# Nanobody side chains against a bacterial four-helix bundle protein

The target is a bacterial four-helix bundle protein: MTPQELRARTKRFAIDIVKIARSVPREWYVRVIGGQLLRAGTAVAANYRVCCRARSDREFCAKMGVVVEESDESQLWLELLAVAHSRMNTSEYRRVMKEAAELTAIFTASHSTAKANLQRRARERVRKRSQNAQGSSS

The starting nanobody, numbered sequentially along its chain: QVQLQESGGGLVQAGGSLRLSCAASGNTDSIDAVGWYRQAPGKEREFVAGIILGSADYADSVKGRFTISRDNAKNTVYLQMNSLKPEDTAVYYCAAVSFEEDVEYWGQGTQVTVSS

All structures and binding outcomes here are computer predictions, not measurements.

## Across the three loops

What happens when the nanobody takes G50D and L53I in CDR2, with F99L in CDR3? Predicted binding is greatly reduced, and the model cannot place the variant reliably. In the starting design, Phe99 lies against the target's Tyr29, Ile33, Val83 and Ala84, and Leu53 against its Trp77 and Leu80. Disturbing both hydrophobic patches while adding a charge near target Trp28 may be too much.

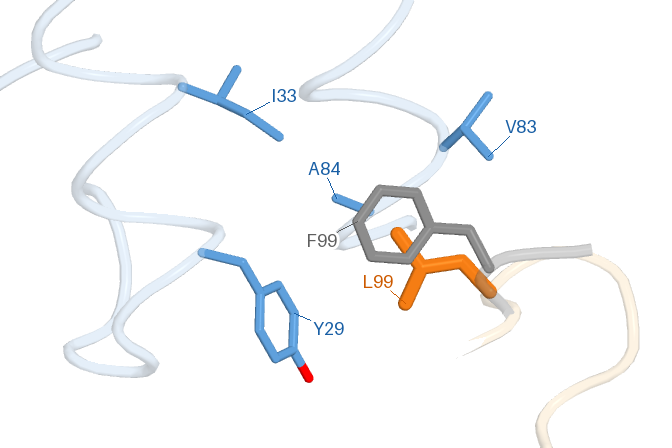
F99L overlaid on the starting pose near target Tyr29, Ile33, Val83 and Ala84, with the old side chain gray, the new one orange and target residues blue. The close-ups each come from a single predicted structure, whose polar contacts are dashed; the text goes by what most predictions agree on, which may be fewer bonds.

How about S30I in CDR1, with I52V and D57G in CDR2? Predicted binding is improved, and this variant becomes the template for further swaps. The smaller Val52 keeps target Val32 and Ile33 and gains Trp28 and Tyr29, perhaps by sitting closer. Gly57 gives up a salt bridge to target Arg31, which appears dispensable. Binder position 30 makes no consistent contact either way.

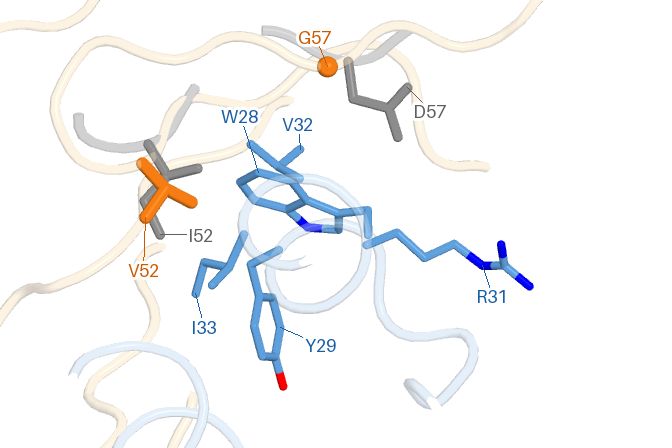
I52V and D57G beside target Trp28, Tyr29, Arg31, Val32 and Ile33.

Next, what do V34I, L53R and V97L do, one in each loop? The predicted effect is positive, and all three join the template. Arg53 retains target Trp77 and Leu80 and also reaches Leu76, plausibly because arginine's long hydrocarbon stem can lie along a nonpolar surface. Leu97 still meets target Tyr29, and Ile34 still only grazes Trp28.

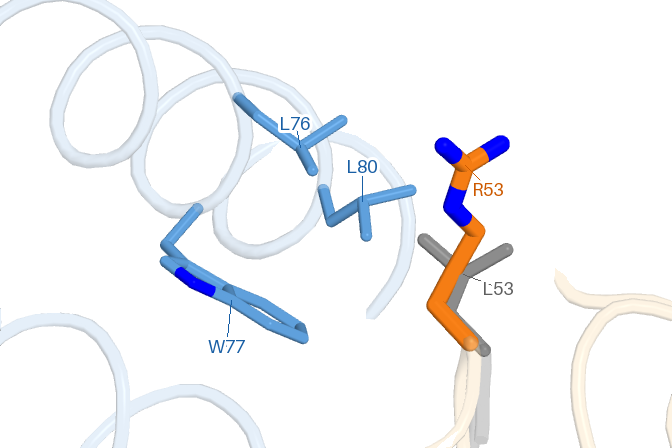
L53R with target Leu76, Trp77 and Leu80.

And if the template takes I51L, R53I and F99R? The variant is predicted to bind much worse. Arg99 merely brushes target Val83, abandoning the patch the phenyl ring covered, while the shorter Ile53 keeps only Leu80. Leu51 remains marginal, so the other two swaps are the likelier causes.

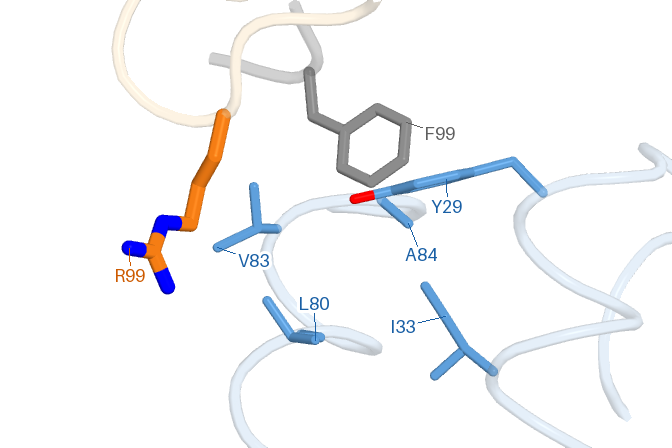
F99R among target Tyr29, Ile33, Leu80, Val83 and Ala84.

## CDR2 and the surface around target Trp28

What follows from I51Y, V52W and S55L, all in CDR2? Predicted binding is far weaker, with no dependable pose. All three swaps add bulk. The template's Val52 already touches four target residues, so tryptophan may not fit there, and leucine replaces a small polar serine lying against target Gln36.

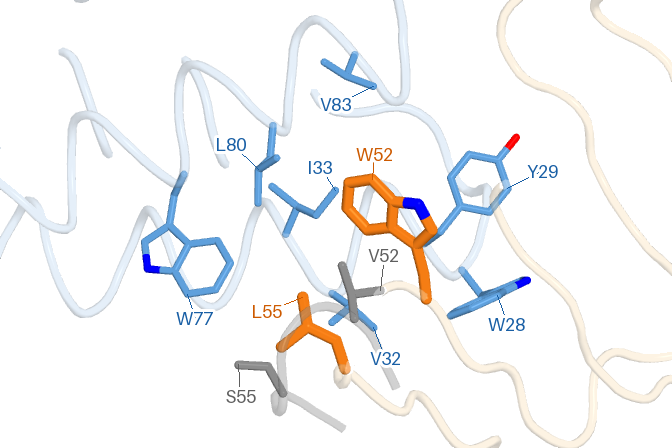
V52W and S55L near target Trp28, Tyr29, Val32, Ile33 and Trp77.

Now consider A33Q and G35A in CDR1, with I51S and A56Y in CDR2: which way does it go? Predicted binding is reduced. Gln33 maintains the contact with target Trp28 and Ala35 gains one, while Ser51 and Tyr56 stay peripheral. However, the unchanged Val52 loses target Val32, suggesting that added bulk shifts the fit.

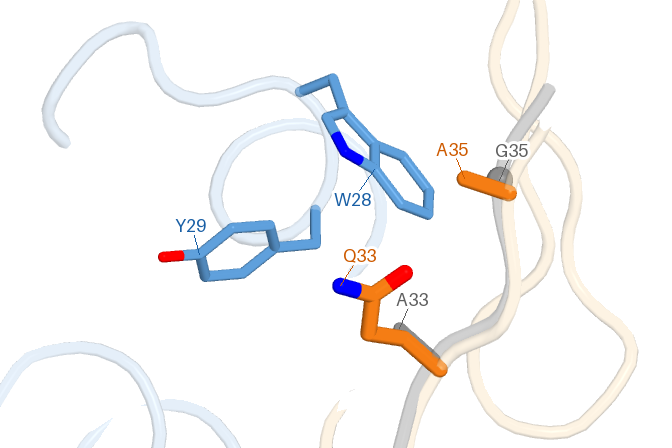
A33Q and G35A beside target Trp28 and Tyr29.

What of G35R, I51Y and G57K? The predicted effect is strongly negative, and the complex has no trustworthy arrangement. In the template, binder positions 35 and 51 skim target Trp28, and 57 skims Val32. Light contact need not mean spare room: two glycines become long, charged residues, which could crowd this surface.

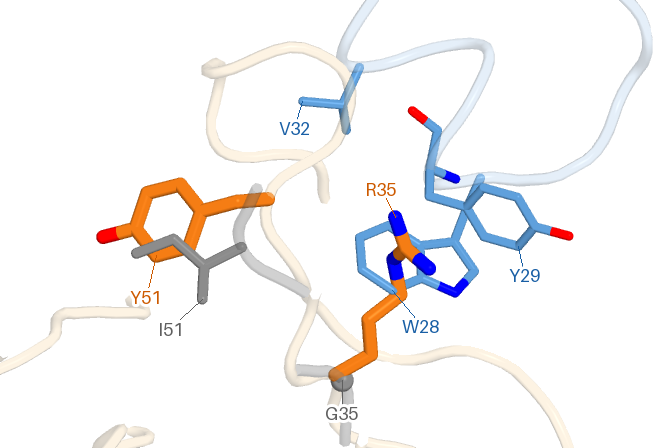
G35R and I51Y overlaid on the template's pose, near target Trp28, Tyr29 and Val32.

How does V52W fare alongside S55E and F99V? This variant is predicted to bind far worse, again without a settled pose. It enlarges the compact Val52, puts a charge beside target Gln36 and removes the ring of Phe99. Both variants with Trp52 fare badly, but neither isolates it.

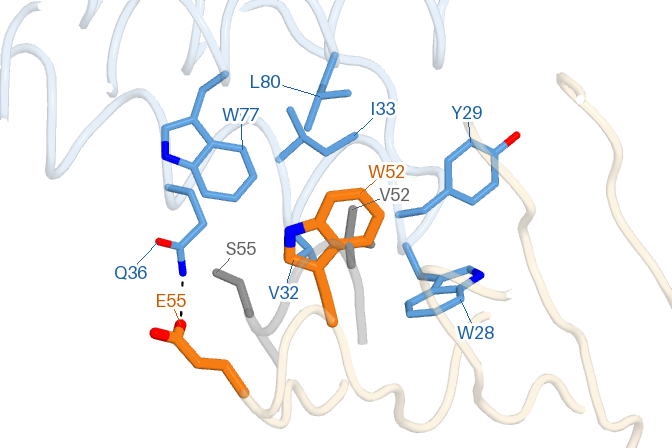
V52W and S55E near target Trp28, Tyr29, Val32, Ile33 and Gln36.

## CDR3 and the edges of the site

What do L97S and F99L in CDR3 bring, together with I51V? Predicted binding is sharply reduced. Ser97 no longer holds target Tyr29, and Leu99 keeps Tyr29 and Ala84 but loses Ile33 and Val83. Leucine is hydrophobic, yet seems unable to span what a flat ring does. Val51 stays at the margin.

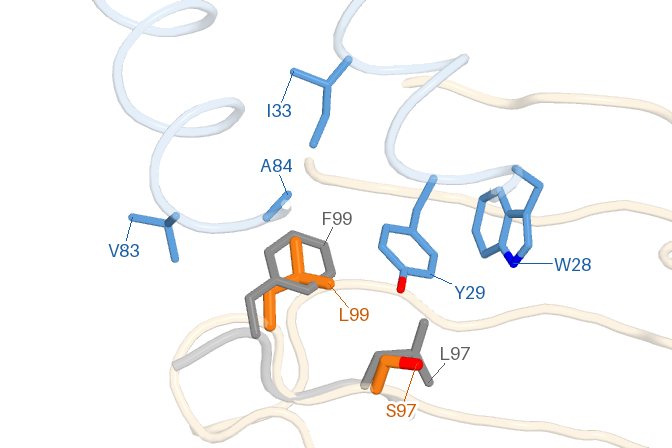
F99L and L97S with target Trp28, Tyr29, Ile33, Val83 and Ala84.

And I51L and G54R in CDR2, combined with S98A and E100H in CDR3? Predicted binding is stronger, making this the new template. The contacts do not explain why: His100 rests on target Val83 as glutamate did, Leu51 hardly reaches Trp28, and Arg54 and Ala98 have no lasting target partner. The binder's more positive charge or loop shape might contribute.

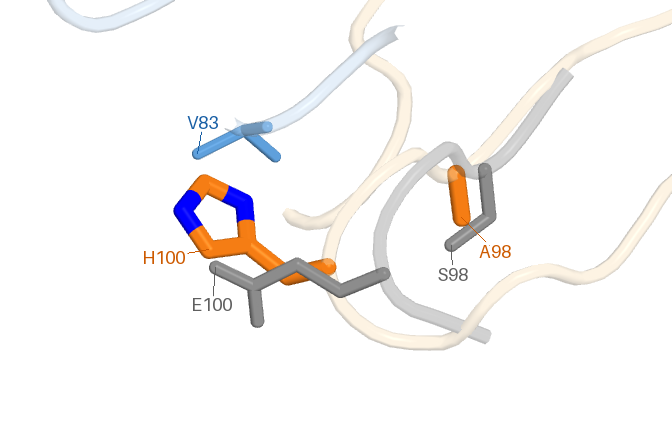
E100H and S98A near target Val83.

What happens with A33D, G57Y and F99L, spread over the three loops? Predicted binding is much weaker, and the pose is uncertain. The template's Ala33 lies against target Trp28, where a carboxylate could be costly to shield from water. Tyr57 adds bulk near target Val32, and the Phe99 ring is gone again.

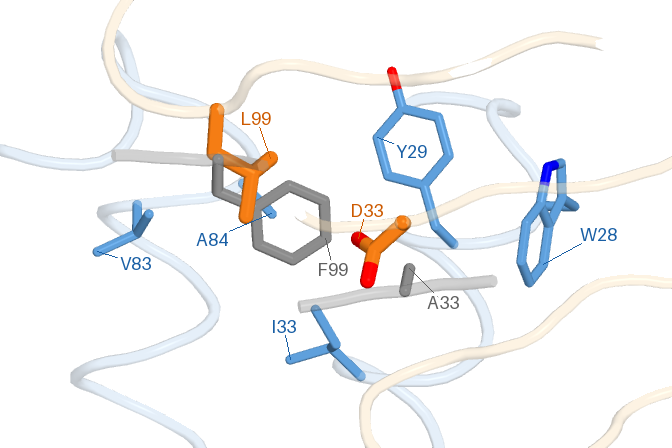
F99L and A33D near target Trp28, Tyr29, Ile33, Val83 and Ala84.

Where do I34T, S55G, G57L and the reversal H100E lead? The variant is predicted to bind worse, even though Leu57 gains contact with target Trp28, Arg31 and Val32. Gly55 only brushes Val32 and Gln36, losing serine's closer fit against the latter. Thr34 and Glu100 keep their predecessors' contacts. Touching more of the target is no guarantee of a better prediction.

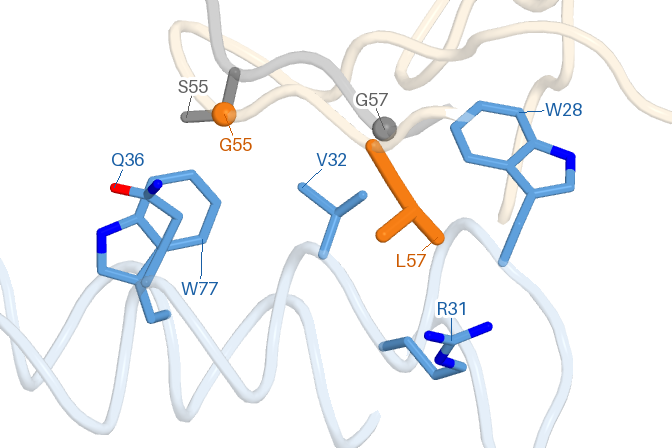
G57L and S55G with target Trp28, Arg31, Val32, Gln36 and Trp77.

## The patch around target Tyr29 and its neighbors

What if the swaps are I34F, G50N, S55Y and F99W? The predicted effect is heavily negative, with no reliable placement. Tryptophan keeps binder position 99 aromatic but is larger, and the other swaps add volume near target Trp28 and Gln36. Crowding is plausible, though tryptophan cannot be judged separately.

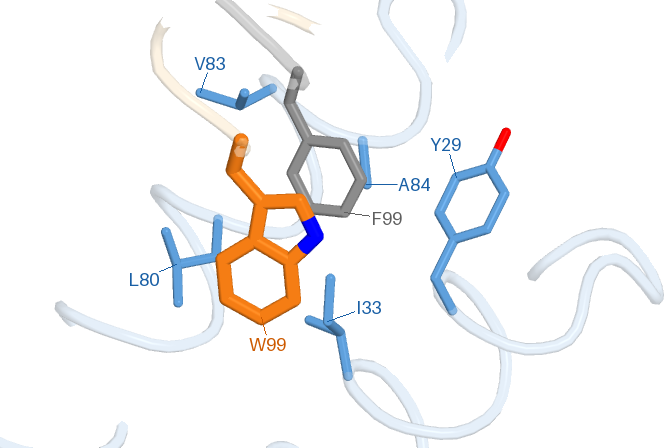
F99W among target Tyr29, Ile33, Leu80, Val83 and Ala84.

How does the template respond to I34T, L97R and F99S? Predicted binding is greatly reduced. Arg97 keeps contact with target Tyr29 and adds a hydrogen bond to it, but Ser99 only grazes Val83 and Ala84, and Thr34 remains peripheral. The new bond apparently cannot repay the lost hydrophobic cover.

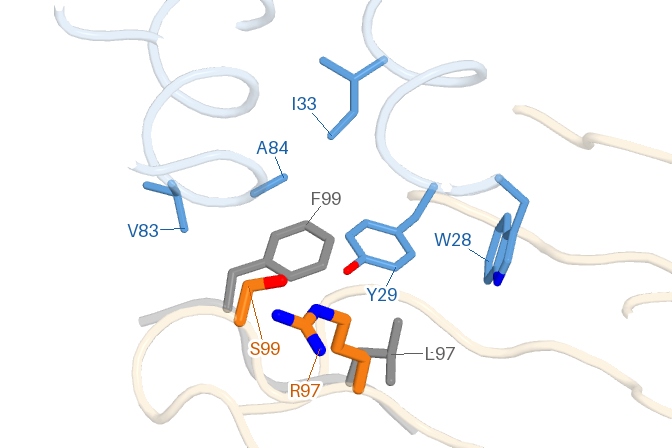
F99S and L97R beside target Trp28, Tyr29, Ile33, Val83 and Ala84.

What about the chemically conservative set V52L, R53K, L97I and F99I? It is predicted to bind far worse. Leu52 trades target Trp28 and Val32 for Trp77, Lys53 keeps only Trp77, and Ile99 loses Ile33, although Ile97 gains Trp28. Charge and hydrophobicity are largely preserved, which points to the importance of shape.

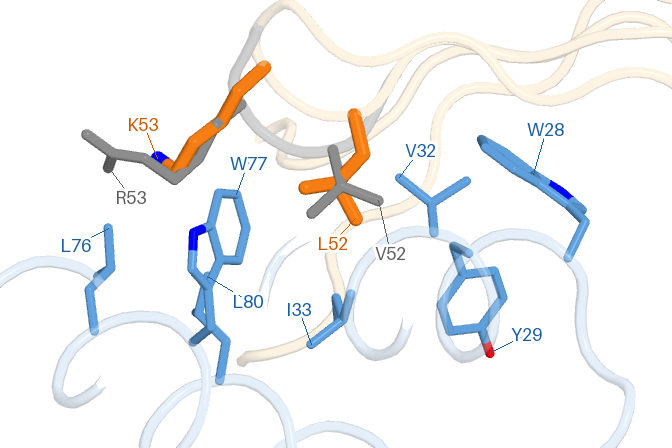
V52L and R53K with target Trp28, Tyr29, Val32, Ile33, Leu76, Trp77 and Leu80.

What comes of G50V and A56F in CDR2, with F99I? Predicted binding is far weaker, and the model finds no convincing pose. Two small residues at the fringes of target Trp28 and Val32 grow while Phe99 shrinks, so crowding and lost cover could both contribute.

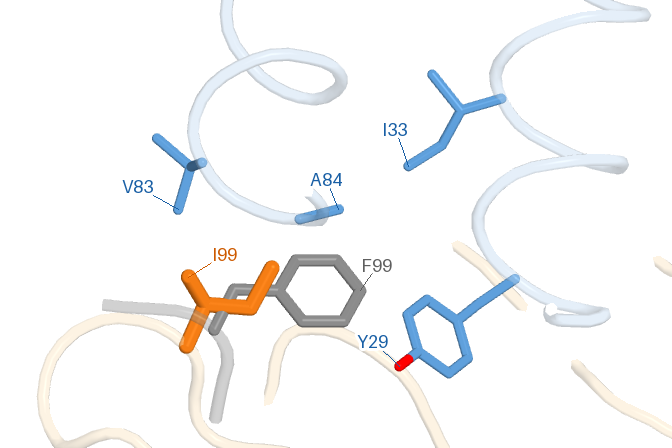
F99I overlaid on the template's pose, near target Tyr29, Ile33, Val83 and Ala84.

## What this target wants

The best design carries S30I, V34I, I51L, I52V, L53R, G54R, D57G, V97L, S98A and E100H. It is predicted to bind far better than the starting nanobody, with a moderately confident interface.

Its sequence is: QVQLQESGGGLVQAGGSLRLSCAASGNTDIIDAIGWYRQAPGKEREFVAGLVRRSAGYADSVKGRFTISRDNAKNTVYLQMNSLKPEDTAVYYCAALAFHEDVEYWGQGTQVTVSS

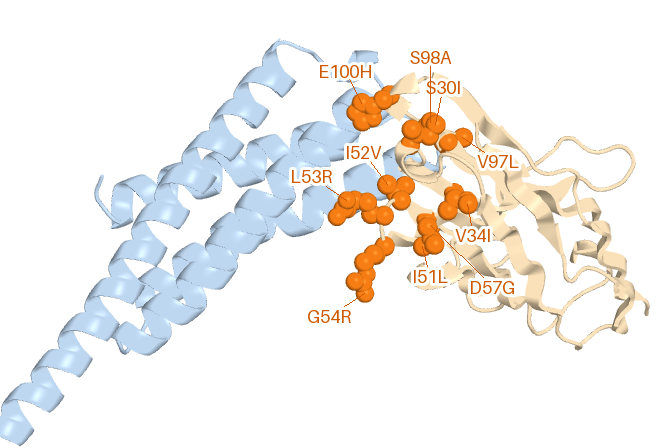
The final complex, with the target pale blue, the binder pale orange and side chains that differ from the start as orange spheres.

The predictions favor a close, largely hydrophobic fit against the target's helices. The binder's Phe99 spans target Tyr29, Ile33, Val83 and Ala84, flanked by nonpolar Leu97 on Tyr29 and His100 on Val83. In CDR2, compact Val52 meets target Trp28, Tyr29, Val32 and Ile33, long Arg53 covers Leu76, Trp77 and Leu80, and small, polar Ser55 sits against Gln36. Target Trp28 is held by the binder's Ala33 and framework Phe47, with a hydrogen bond from framework Tyr37.

The predictions argue against replacing Phe99, since every variant that does so fares far worse. They also discourage bulk at binder position 52, shorter side chains at 53, and larger or newly charged residues at 33, 35, 50, 56 and 57. Because swaps always come in groups, these preferences are inferences, and the pattern is most consistent for keeping Phe99.